# Side-chain swaps in an antibody Fv designed against Lentisphaera RadC

A tyrosine, directly following a glutamate and an aspartate, marked the middle of a mostly helical site on the DNA repair protein RadC from Lentisphaera. The sequence used may represent a single domain of that protein. All structures and binding effects described here were computed, and none was measured.

Target sequence: MIEFETLNVEQGVRYTNDNLDLYKTILVSFYEDYKDAFIKLTQLSNNDLESCHILAHSLKGTTAIIGSEQLPPLFYAIETAAKENSTELATCIEAVKEPFSAMINELKAKGFSE

Starting Fv: VH: QVQLQQSGAELVKPGASVKLSCKASGYDFFLPRFYWVKQRPGQGLEWIGEIHLLFEETNFNEKFKSKATLTVDKSSSTAYMQLSSLTSEDSAVYYCTRGYILQYWGQGTLVTVSA VL: DIQMTQSPASLSVSVGETVTITCRASENIKDFLAWYQQKQGKSPQLLVYAASSLADGVPSRFSGSGSGTQYSLKINSLQSEDFGSYYCQHKSSKSLTFGGGTKLEIK

Predicted complex (target, then binder):
């Protein structure tokens, strides 16, 4: 059984109908698709709020599916702040930086960066 | 479930350009990449390139880098591929595909280049 | 770039027979290999991913195996709906590569 500090693997595998091979494939795809997402989110927050909202929505869903417990509520806050053009958007984005980086680094360290 | 609807068949002259589309059903941000694949009549599958819906970043098979241009419309979840300077070698069926394991395929668009 | 060599290019077989199609990668691809079926005039359909995992809805007469650089797709007790073309496929961060294909025809 693979183990993570940043992911609830049991929950993530359950979303794949208990298919561990599919779960591992999804982790590799997530890393490839979203490893730079924090940088992109920050750029979009300054340039294109609609796209910022869309990206935050996607990250809320995809991090939940892979088993993050910490990240989905943080991306939900970003999604809401972007949609409402809230002055709190920058603060919400800053709050996700360290936990997102920790998960991405753990994915890489455990061999899911391939 | 995820569905990919591609634009209709094209009959075009050599030297022209054509723009093909691939629309994803629903709002599916879990599958951010659209991949494009070429298949000439009676021949195999050949990867052209891919585009990230959200980042709009592309990656190409070097063979197609000067032939194909990939764009997306995020609001409609639609990917586009423009093929330029068409020759008879470009006559093929073009597929879009998506998924963690490329499990979702469009129905294909036939492009016929004829004088 | 990784090259995928698929064999045989074509096969003429009867319903009920067992067939094996092979795919050789130019380097170790660590089981990141898929198999697709394409019936004439239709889009490819995923059969196997991660070398040996069956996609949803695929009959159990299909099986994938192999590791490293050598992979196989086996079809036990061939059915009439199994005729068509088969492709192996590998995806890396840099490229997506298909094997040359195997056309499975009625003997």
């Amino acid at each position: 059984m693979i183990e993570f500090e940043t992911l609830n693997v049991e929950q993530g595998v359950r979303y794949t109908n208990d298919n561990l091979d599919l779960y591992k494939t999804i982790l590799v795809s997530f890393y490839e698709d979203y490893k730079d997402a924090f940088i992109k989110l920050t750029q979009l927050s300054n340039n294109d709020l609609e796209s910022c909202h869309i990206l935050a929505h996607s990250l809320k869903g995809t991090t939940a599916i892979i088993g993050s417990e910490q990240l989905p509520p943080l991306f939900y806050a970003i999604e809401t702040a972007a949609k409402e053009n809230s002055t709190e958007l920058a603060t919400c984005i800053e709050a996700v930086k360290e936990p997102f980086s920790a998960m991405i680094n753990e994915l890489k360290a455990k061999g899911f960066s391939e | 479930q995820v569905q990919l609807q591609q634009s209709g068949a094209e009959l075009v002259k050599p030297g022209a350009s054509v723009k093909l589309s691939c629309k994803a059903s629903g709002y599916d941000f879990f599958l951010p990449r659209f991949y494009w694949v070429k298949q000439r009549p009676g021949q195999g599958l050949e990867w052209i390139g891919e585009i990230h819906l959200l980042f709009e970043e592309t990656n190409f098979n070097e063979k197609f880098k000067s032939k194909a241009t990939l764009t997306v419309d995020k609001s409609s979840s639609t990917a586009y591929m423009q093929l330029s300077s068409l020759t008879s070698e470009d006559s093929a069926v073009y597929y879009c595909t998506r998924g963690y394991i490329l499990q979702y395929w469009g129905q294909g668009t036939l492009v016929t280049v004829s004088a | 770039d990784i090259q995928m060599t698929q064999s045989p290019a074509s096969l003429s077989v009867s319903v009920g027979e067992t067939v094996t199609i092979t795919c050789r990668a130019s380097e170790n691809i660590k089981d990141f290999l898929a198999w697709y079926q394409q019936k004439q005039g239709k889009s490819p359909q995923l059969l196997v991913y991660a070398a040996s995992s069956l996609a949803d809805g695929v009959p159990s007469r299909f099986s994938g195996s192999g590791s490293g650089t050598q992979y196989s797709l086996k079809i036990n007790s061939l059915q009439s709906e199994d005729f068509g073309s088969y492709y192996c496929q590998h995806k890396s961060s840099k490229s997506l590569t298909f094997g040359g294909g195997t056309k499975l025809e009625i003997k």

Binder residues are labelled VH or VL and numbered sequentially along each chain, not by an antibody scheme. In the starting model, the central tyrosine, target Y34, lay against VH P32 and VH L54. The first and second heavy-chain loops covered its surroundings, while CDR-H3 and VL met the target between N19 and S29. Each step was made on the running best, initially this design, and compared with it.

(1) The swaps were F to V at VH position 55 and Y to I at VH position 100. VH F55, in CDR-H2, had rested against target A37, K40 and L55, and VH Y100, in CDR-H3, against target I26 and S29. This form of the binder was predicted to grip the target far less tightly and was discarded. It could not be placed reliably. The smaller, branched side chains probably could not cover what the rings had covered, although neither swap was tested alone.

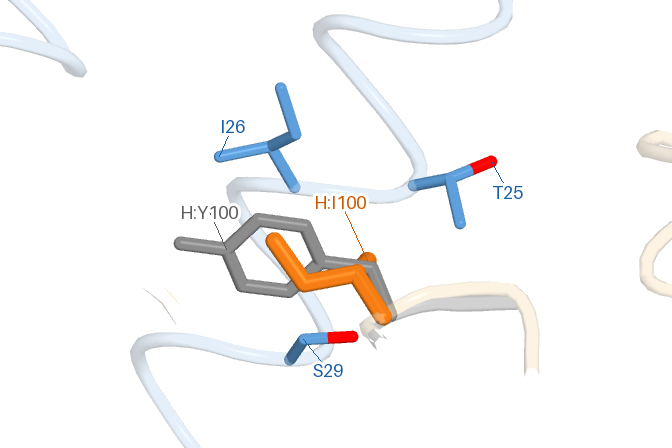
Y to I at VH position 100, with the old side chain in gray, the new one in orange and target T25, I26 and S29 in blue. Dashes in these pictures mark polar contacts in a single prediction; the discussion ignores those that don't recur across predictions.

(2) Q was changed to E at VH position 103, a CDR-H3 residue with no lasting contact with the target. In this variant, the modelled interaction was weakened, and the glutamine was kept. The glutamate made no consistent contact either, so the contacts did not explain the loss. An added negative charge may have been unwelcome near an acidic target.

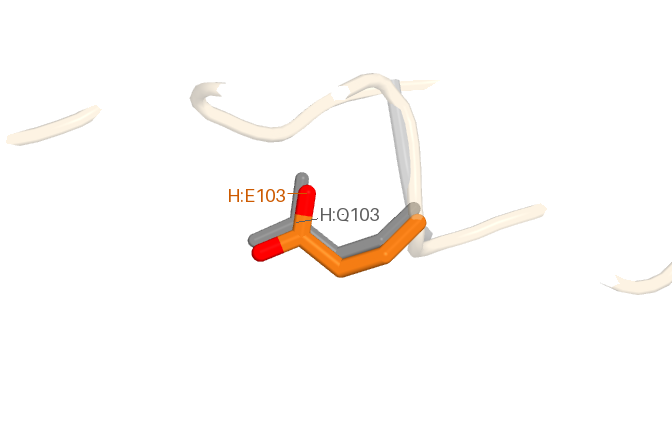
Q to E at VH position 103, with no target residue close enough to be drawn.

(3) This step paired P to L at VH position 32 with L to Q at VH position 53. The CDR-H1 proline had sat against target D33 and Y34, whereas the CDR-H2 leucine had no regular partner. Predicted affinity fell sharply, and the starting design remained the running best. No dependable binding geometry emerged. Proline restricts the backbone, so its removal may have loosened the loop at the center of the site, but a contribution from the glutamine could not be excluded.

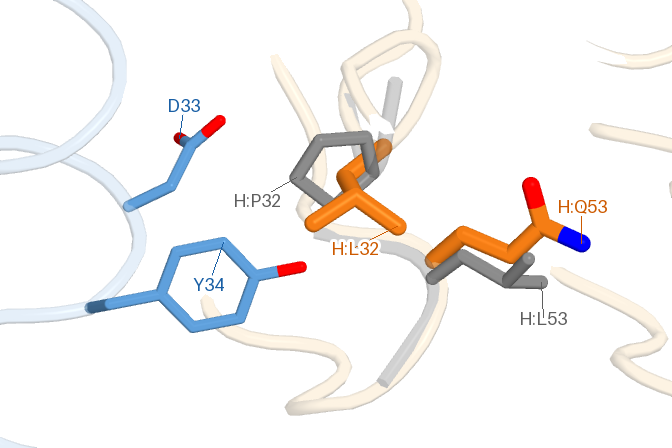
P to L at VH position 32 and L to Q at VH position 53, shown with target D33 and Y34.

(4) The swaps were F to P at VH position 55, Y to A at VH position 100 and S to N at VL position 53. The phenylalanine had touched target A37, K40 and L55, the tyrosine had touched target I26 and S29, and the CDR-L2 serine had hydrogen-bonded to target D21. With these changes, computed binding went down steeply, and none was retained. The complex was too uncertain for contacts to be assigned. As in step 1, both rings had been removed, making lost nonpolar packing a plausible shared cause.

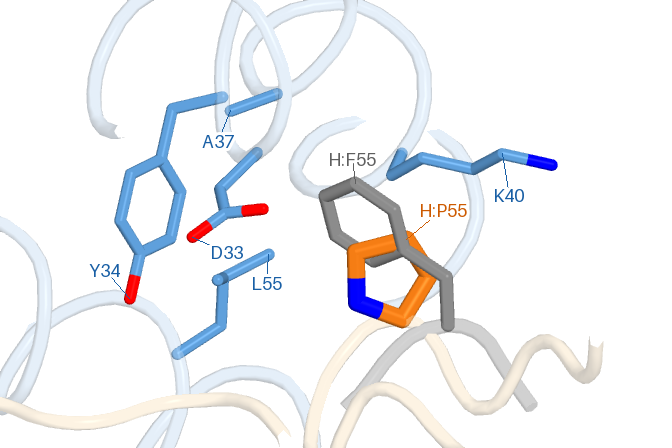
F to P at VH position 55, shown with target D33, Y34, A37, K40 and L55.

(5) L to F at VH position 54 was combined with F to G at VL position 32. The leucine had lain against target Y34 and L55, while the CDR-L1 phenylalanine had only grazed target E114. The predicted effect on binding was favorable, and the variant became the running best. VH F54 kept the leucine's partners and also reached target I54 and S58. VL G32 made no lasting contact, and VH R33 lost its hydrogen bond to the backbone of target E32. Either the added VH ring or the removed VL ring could have produced the gain.

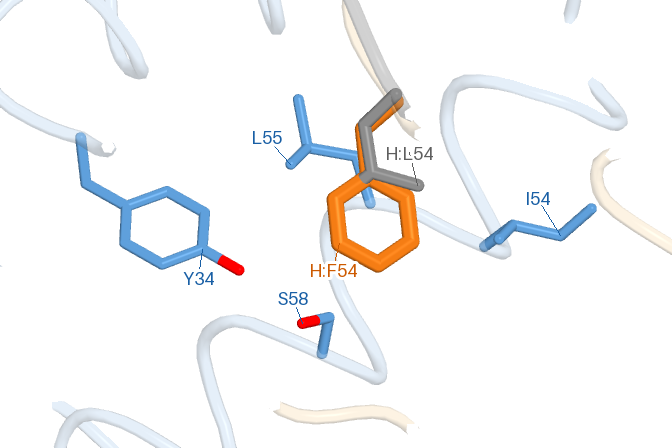
L to F at VH position 54, shown with target Y34, I54, L55 and S58.

(6) VH received R to S at position 33, Y to F at position 100 and I to L at position 101. The arginine had formed a salt bridge with target D33. The tyrosine had touched target I26 and S29, with a backbone hydrogen bond to the latter, and the isoleucine had touched target T25. This form was expected to hold the target much less tightly and was dropped. It had no well-defined placement. Loss of the salt bridge was the most drastic chemical change and a likely contributor, though the conservative swaps may also have mattered.

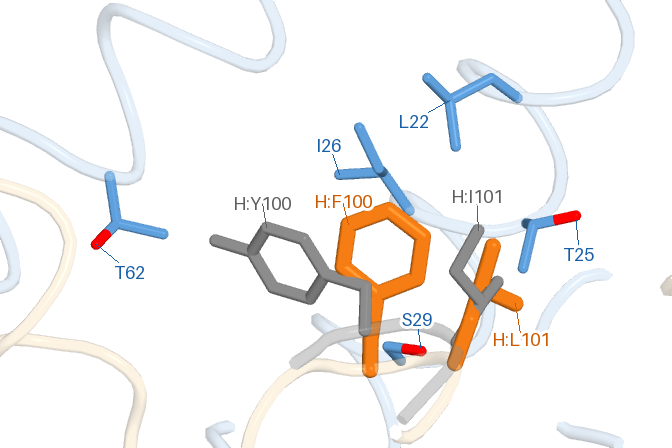
Y to F at VH position 100 and I to L at VH position 101, overlaid on the earlier design's pose with target L22, T25, I26, S29 and T62.

(7) F was changed to N at VH position 29, in CDR-H1, where the backbone had hydrogen-bonded to target S58. In this variant, the predicted interaction was roughly preserved, and the running best was unchanged. The asparagine had no persistent partner, which suggested that neither the ring nor that hydrogen bond contributed much overall.

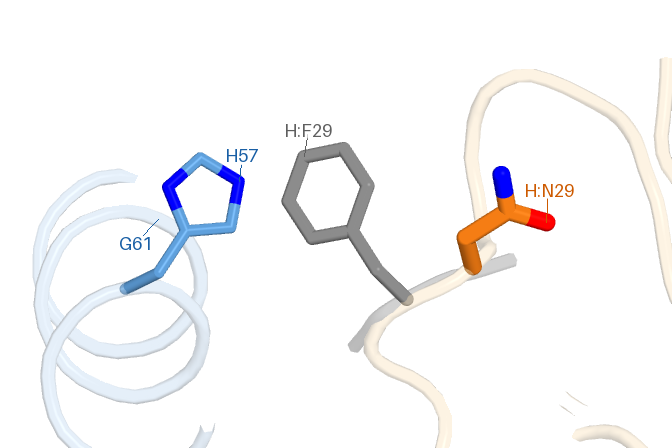
F to N at VH position 29, shown with target H57 and G61.

(8) The swaps, all in VH, were L to K at position 31, L to A at position 53 and F back to L at position 54. Neither outgoing leucine had engaged the target consistently, while the phenylalanine had covered target Y34, I54, L55 and S58. Predicted affinity rose, and all three swaps were carried forward. VH K31 lay against target D33, formed a salt bridge with it and hydrogen-bonded to target S29. VH L54 touched only target Y34 and L55. Elsewhere, VL K91 gained a salt bridge with target E32, although the like-charged VH E50 also came near that residue. VH F29 lost its backbone bond to target S58, and VH K74 its packing against target S51. A lysine facing the acidic patch offered a reasonable explanation, but this step did not isolate it.

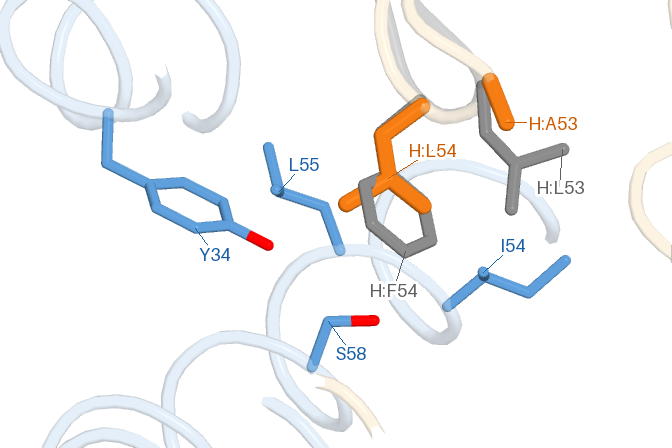
F to L at VH position 54 and L to A at VH position 53, shown with target Y34, I54, L55 and S58.

(9) This step combined K to D at VH position 31, A to Q at VH position 53 and G to F at VL position 32. Of the old residues, only the lysine had held the target, through target S29 and D33. When these swaps were made, modelled binding went down greatly, and they were rejected. VH D31 put a negative charge beside target D33, VH Q53 found no partner, and VL F32 touched target V28. Target E32 lost both its salt bridge with VL K91 and its proximity to VH E50. Turning attraction into repulsion at target D33 probably accounted for part of the loss.

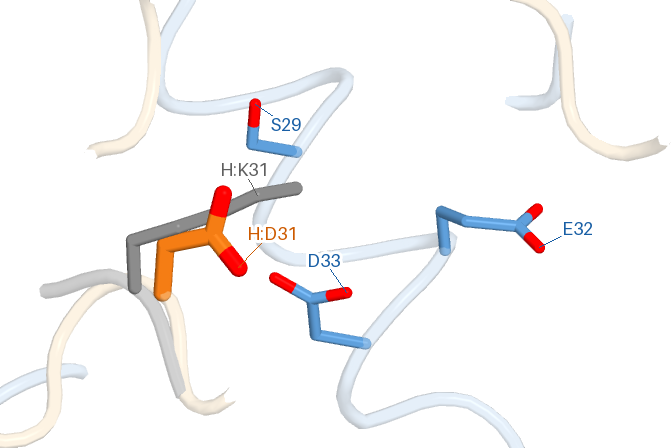
K to D at VH position 31, shown with target S29, E32 and D33.

(10) The swaps were F to W at VH position 55, Y to K at VH position 100 and Y to W at VL position 49. VH F55 had contacted target A37, K40 and L55, VH Y100 had contacted target I26 and S29, and the framework residue VL Y49 had hydrogen-bonded to target N19. The computed effect on binding was severely detrimental, and the running best stood. No trustworthy arrangement was obtained. The tryptophans may have been too bulky, or the lysine a poor match for nonpolar target I26.

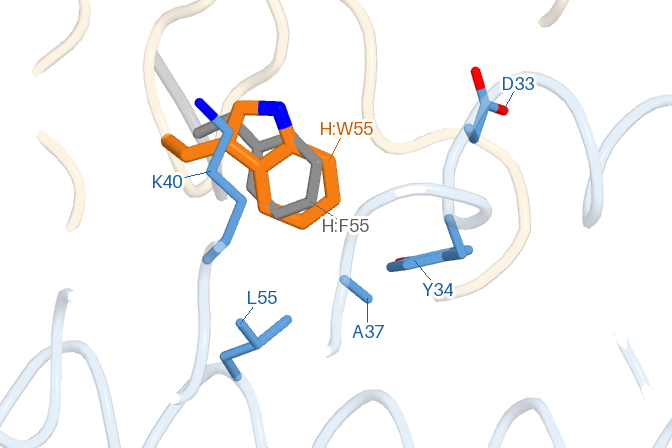
F to W at VH position 55, shown with target D33, Y34, A37, K40 and L55.

(11) VH received P to S at position 32, H to K at position 52 and F to L at position 55. The proline had touched target D33 and Y34, the histidine had hydrogen-bonded to the backbone of target D33, and the phenylalanine had met target A37, K40 and L55. This form was predicted to grip far more loosely and was set aside. Its position on the target was unresolved. Greater loop flexibility, a displaced hydrogen-bond donor and a smaller nonpolar surface could each have contributed.

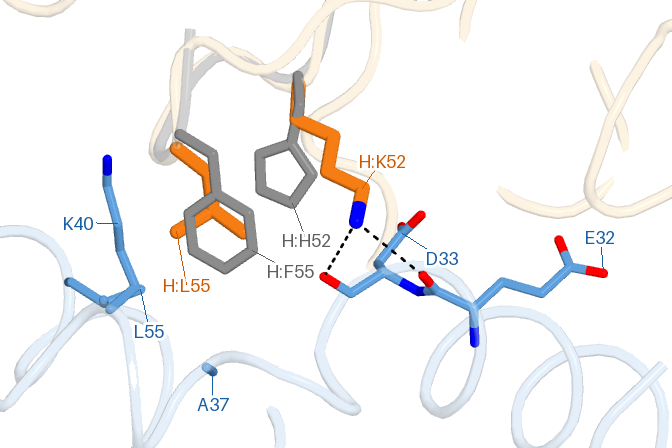
F to L at VH position 55 and H to K at VH position 52, shown with target E32, D33, A37, K40 and L55.

(12) The swaps were Y to T at VH position 100, I to T at VH position 101 and S to R at VL position 53. The tyrosine had lain on target I26 and S29, the isoleucine on target L22 and T25, and the serine had hydrogen-bonded to target D21. In this variant, the computed interaction was weakened, and the swaps were not kept. VH T100 touched target T25 and I26, while VH T101 only brushed target L22 and T25. VL R53 lay against target D21 and formed a salt bridge with it. That new charge pair apparently did not compensate for thinner packing by CDR-H3.

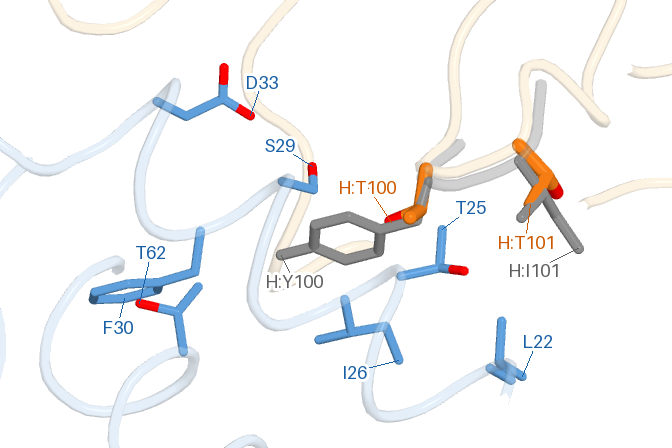
Y to T at VH position 100 and I to T at VH position 101, with target residues including L22, T25, I26 and S29.

(13) K to F at VH position 31 was paired with E to G at VH position 56. The lysine had bonded to target S29 and D33, and the CDR-H2 glutamate had no stable contact. Predicted affinity declined, leaving the running best in place. Neither new residue engaged the target. The result was consistent with a useful role for the lysine's polar contacts, although the glycine may also have loosened CDR-H2.

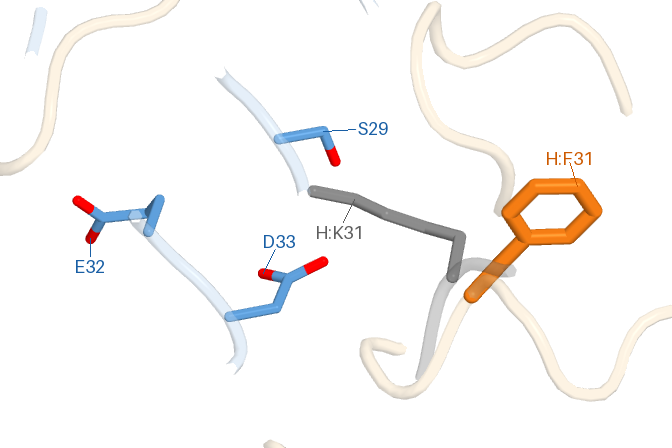
K to F at VH position 31, shown with target S29, E32 and D33.

(14) F was changed to E at VH position 29, where the phenylalanine in the running best had rested on target H57 and S58. With this swap alone, predicted binding went up, and the variant became the running best. The glutamate had no consistent partner, so direct contacts did not explain the gain. Because asparagine had been neutral here in an earlier background, the charge may have mattered more than removal of the ring.

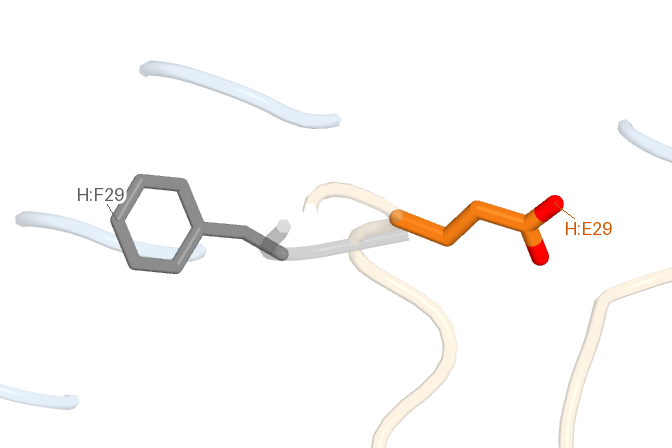
F to E at VH position 29, with the old binder overlaid on the new pose and no target residue close enough to be drawn.

(15) The swaps were R to G at VH position 33, L to Y at VH position 54 and S to W at VL position 53. The arginine had paired with target D33, the leucine had touched target Y34 and L55, and the serine had hydrogen-bonded to target D21. The effect on modelled binding was strongly detrimental, and the variant was discarded. It adopted no reliable orientation. As in step 6, removal of the arginine accompanied a large loss, but crowding by the new aromatic residues was also possible.

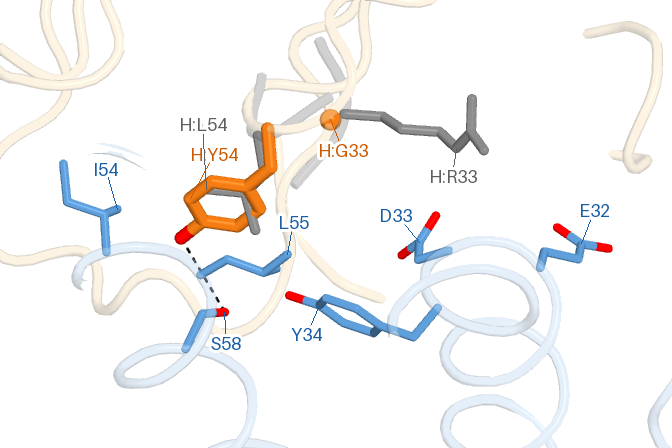
L to Y at VH position 54 and R to G at VH position 33, shown with target E32, D33, Y34, I54, L55 and S58.

(16) This step combined K to D at VH position 31, E to D at VH position 57 and S to K at VL position 52. The lysine had bonded to target S29 and D33, the glutamate had formed a salt bridge with target K40, and the serine had no regular contact. This form was expected to grip much less tightly and was not retained. New contacts could not be assigned with confidence. Repulsion from target D33 probably recurred, as in step 9, and the shorter VH D57 may have reached target K40 less easily.

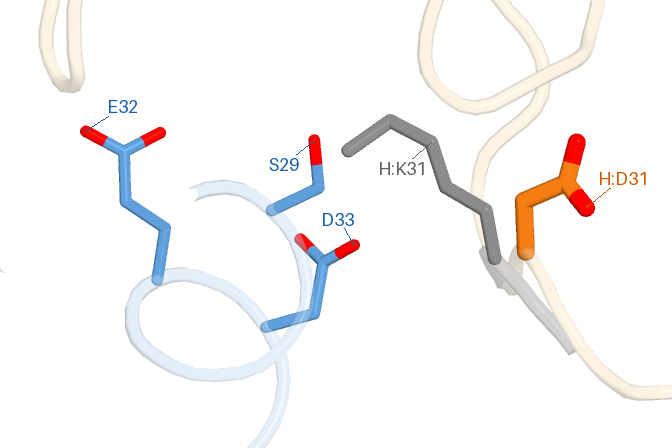
K to D at VH position 31, shown with target S29, E32 and D33.

(17) L to F at VH position 54 was made on its own, replacing the leucine that lay against target Y34 and L55. In this variant, the predicted interaction was weakened, and the leucine stayed. The ring again touched target Y34, I54, L55 and S58, so broader contact did not amount to a better fit. This suggested that the gain in step 5 had come from F to G at VL position 32, although the surrounding sequence had since changed.

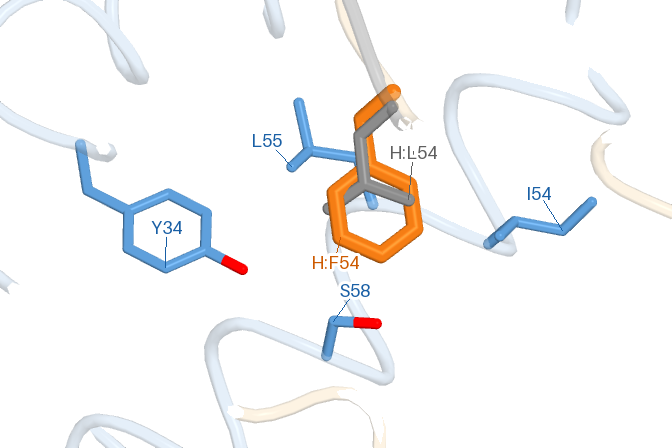
L to F at VH position 54, shown with target Y34, I54, L55 and S58.

(18) The swaps were K to F at VH position 31, E to G at VH position 56 and G to F at VL position 32. Only the lysine had engaged the target, at S29 and D33. Computed affinity dropped steeply, and the running best was retained. The new VH residues made no lasting contacts, while VL F32 touched target V28 and E114. The same VH pair had cost less in step 13, which again pointed to the VL ring as a liability, though VH position 29 also differed between those steps.

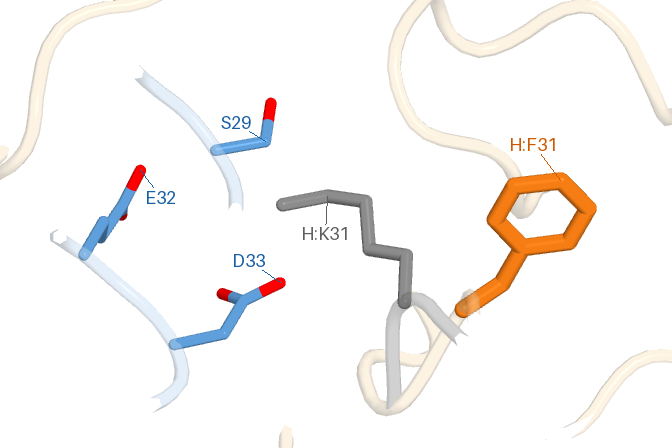
K to F at VH position 31, shown with target S29, E32 and D33.

The best design overall came from step 14. It had a confidently modelled interface and was predicted to bind far better than the starting Fv. It carried F to E at VH position 29, L to K at VH position 31, L to A at VH position 53 and F to G at VL position 32.

Final Fv: VH: QVQLQQSGAELVKPGASVKLSCKASGYDEFKPRFYWVKQRPGQGLEWIGEIHALFEETNFNEKFKSKATLTVDKSSSTAYMQLSSLTSEDSAVYYCTRGYILQYWGQGTLVTVSA VL: DIQMTQSPASLSVSVGETVTITCRASENIKDGLAWYQQKQGKSPQLLVYAASSLADGVPSRFSGSGSGTQYSLKINSLQSEDFGSYYCQHKSSKSLTFGGGTKLEIK

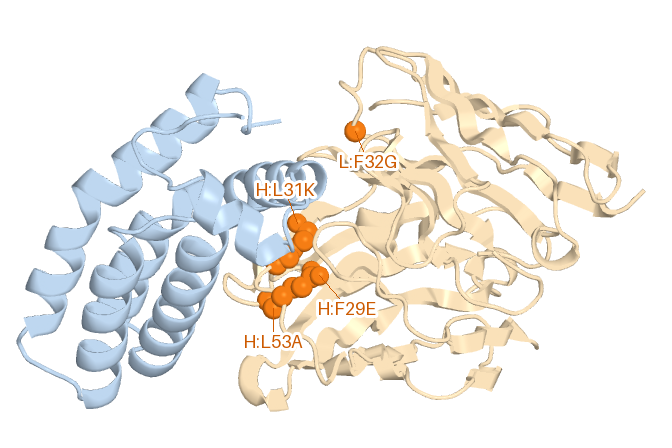
The whole final complex, with the target in pale blue, the binder in pale orange and the side chains that differ from the start as orange spheres.

The predictions favored positive charge facing the target's acidic pair, with VH K31 and VH R33 at target D33 and VL K91 at target E32. Around that center they favored fitted nonpolar side chains: VH P32 and VH L54 on target Y34, the VH F55 ring on target A37, K40 and L55, and VH Y100 and VH I101 on target I26 and L22, respectively. VH F30, which was never varied, covered target S58, G61, T62 and I65. Polar links completed the interface, joining VH H52 to the backbone of target D33, VH E57 to target K40, VH K74 to target S51, VL Y49 to target N19 and VL S53 to target D21. Glutamate was preferred at VH position 29 despite making no direct contact.

Single swaps argued against phenylalanine at VH position 54 and glutamate at VH position 103. With less certainty, because the swaps came in groups, the predictions also disfavored an acidic or aromatic residue at VH position 31, loss of VH P32 or VH R33, replacement of VH F55 or VH Y100, and phenylalanine at VL position 32.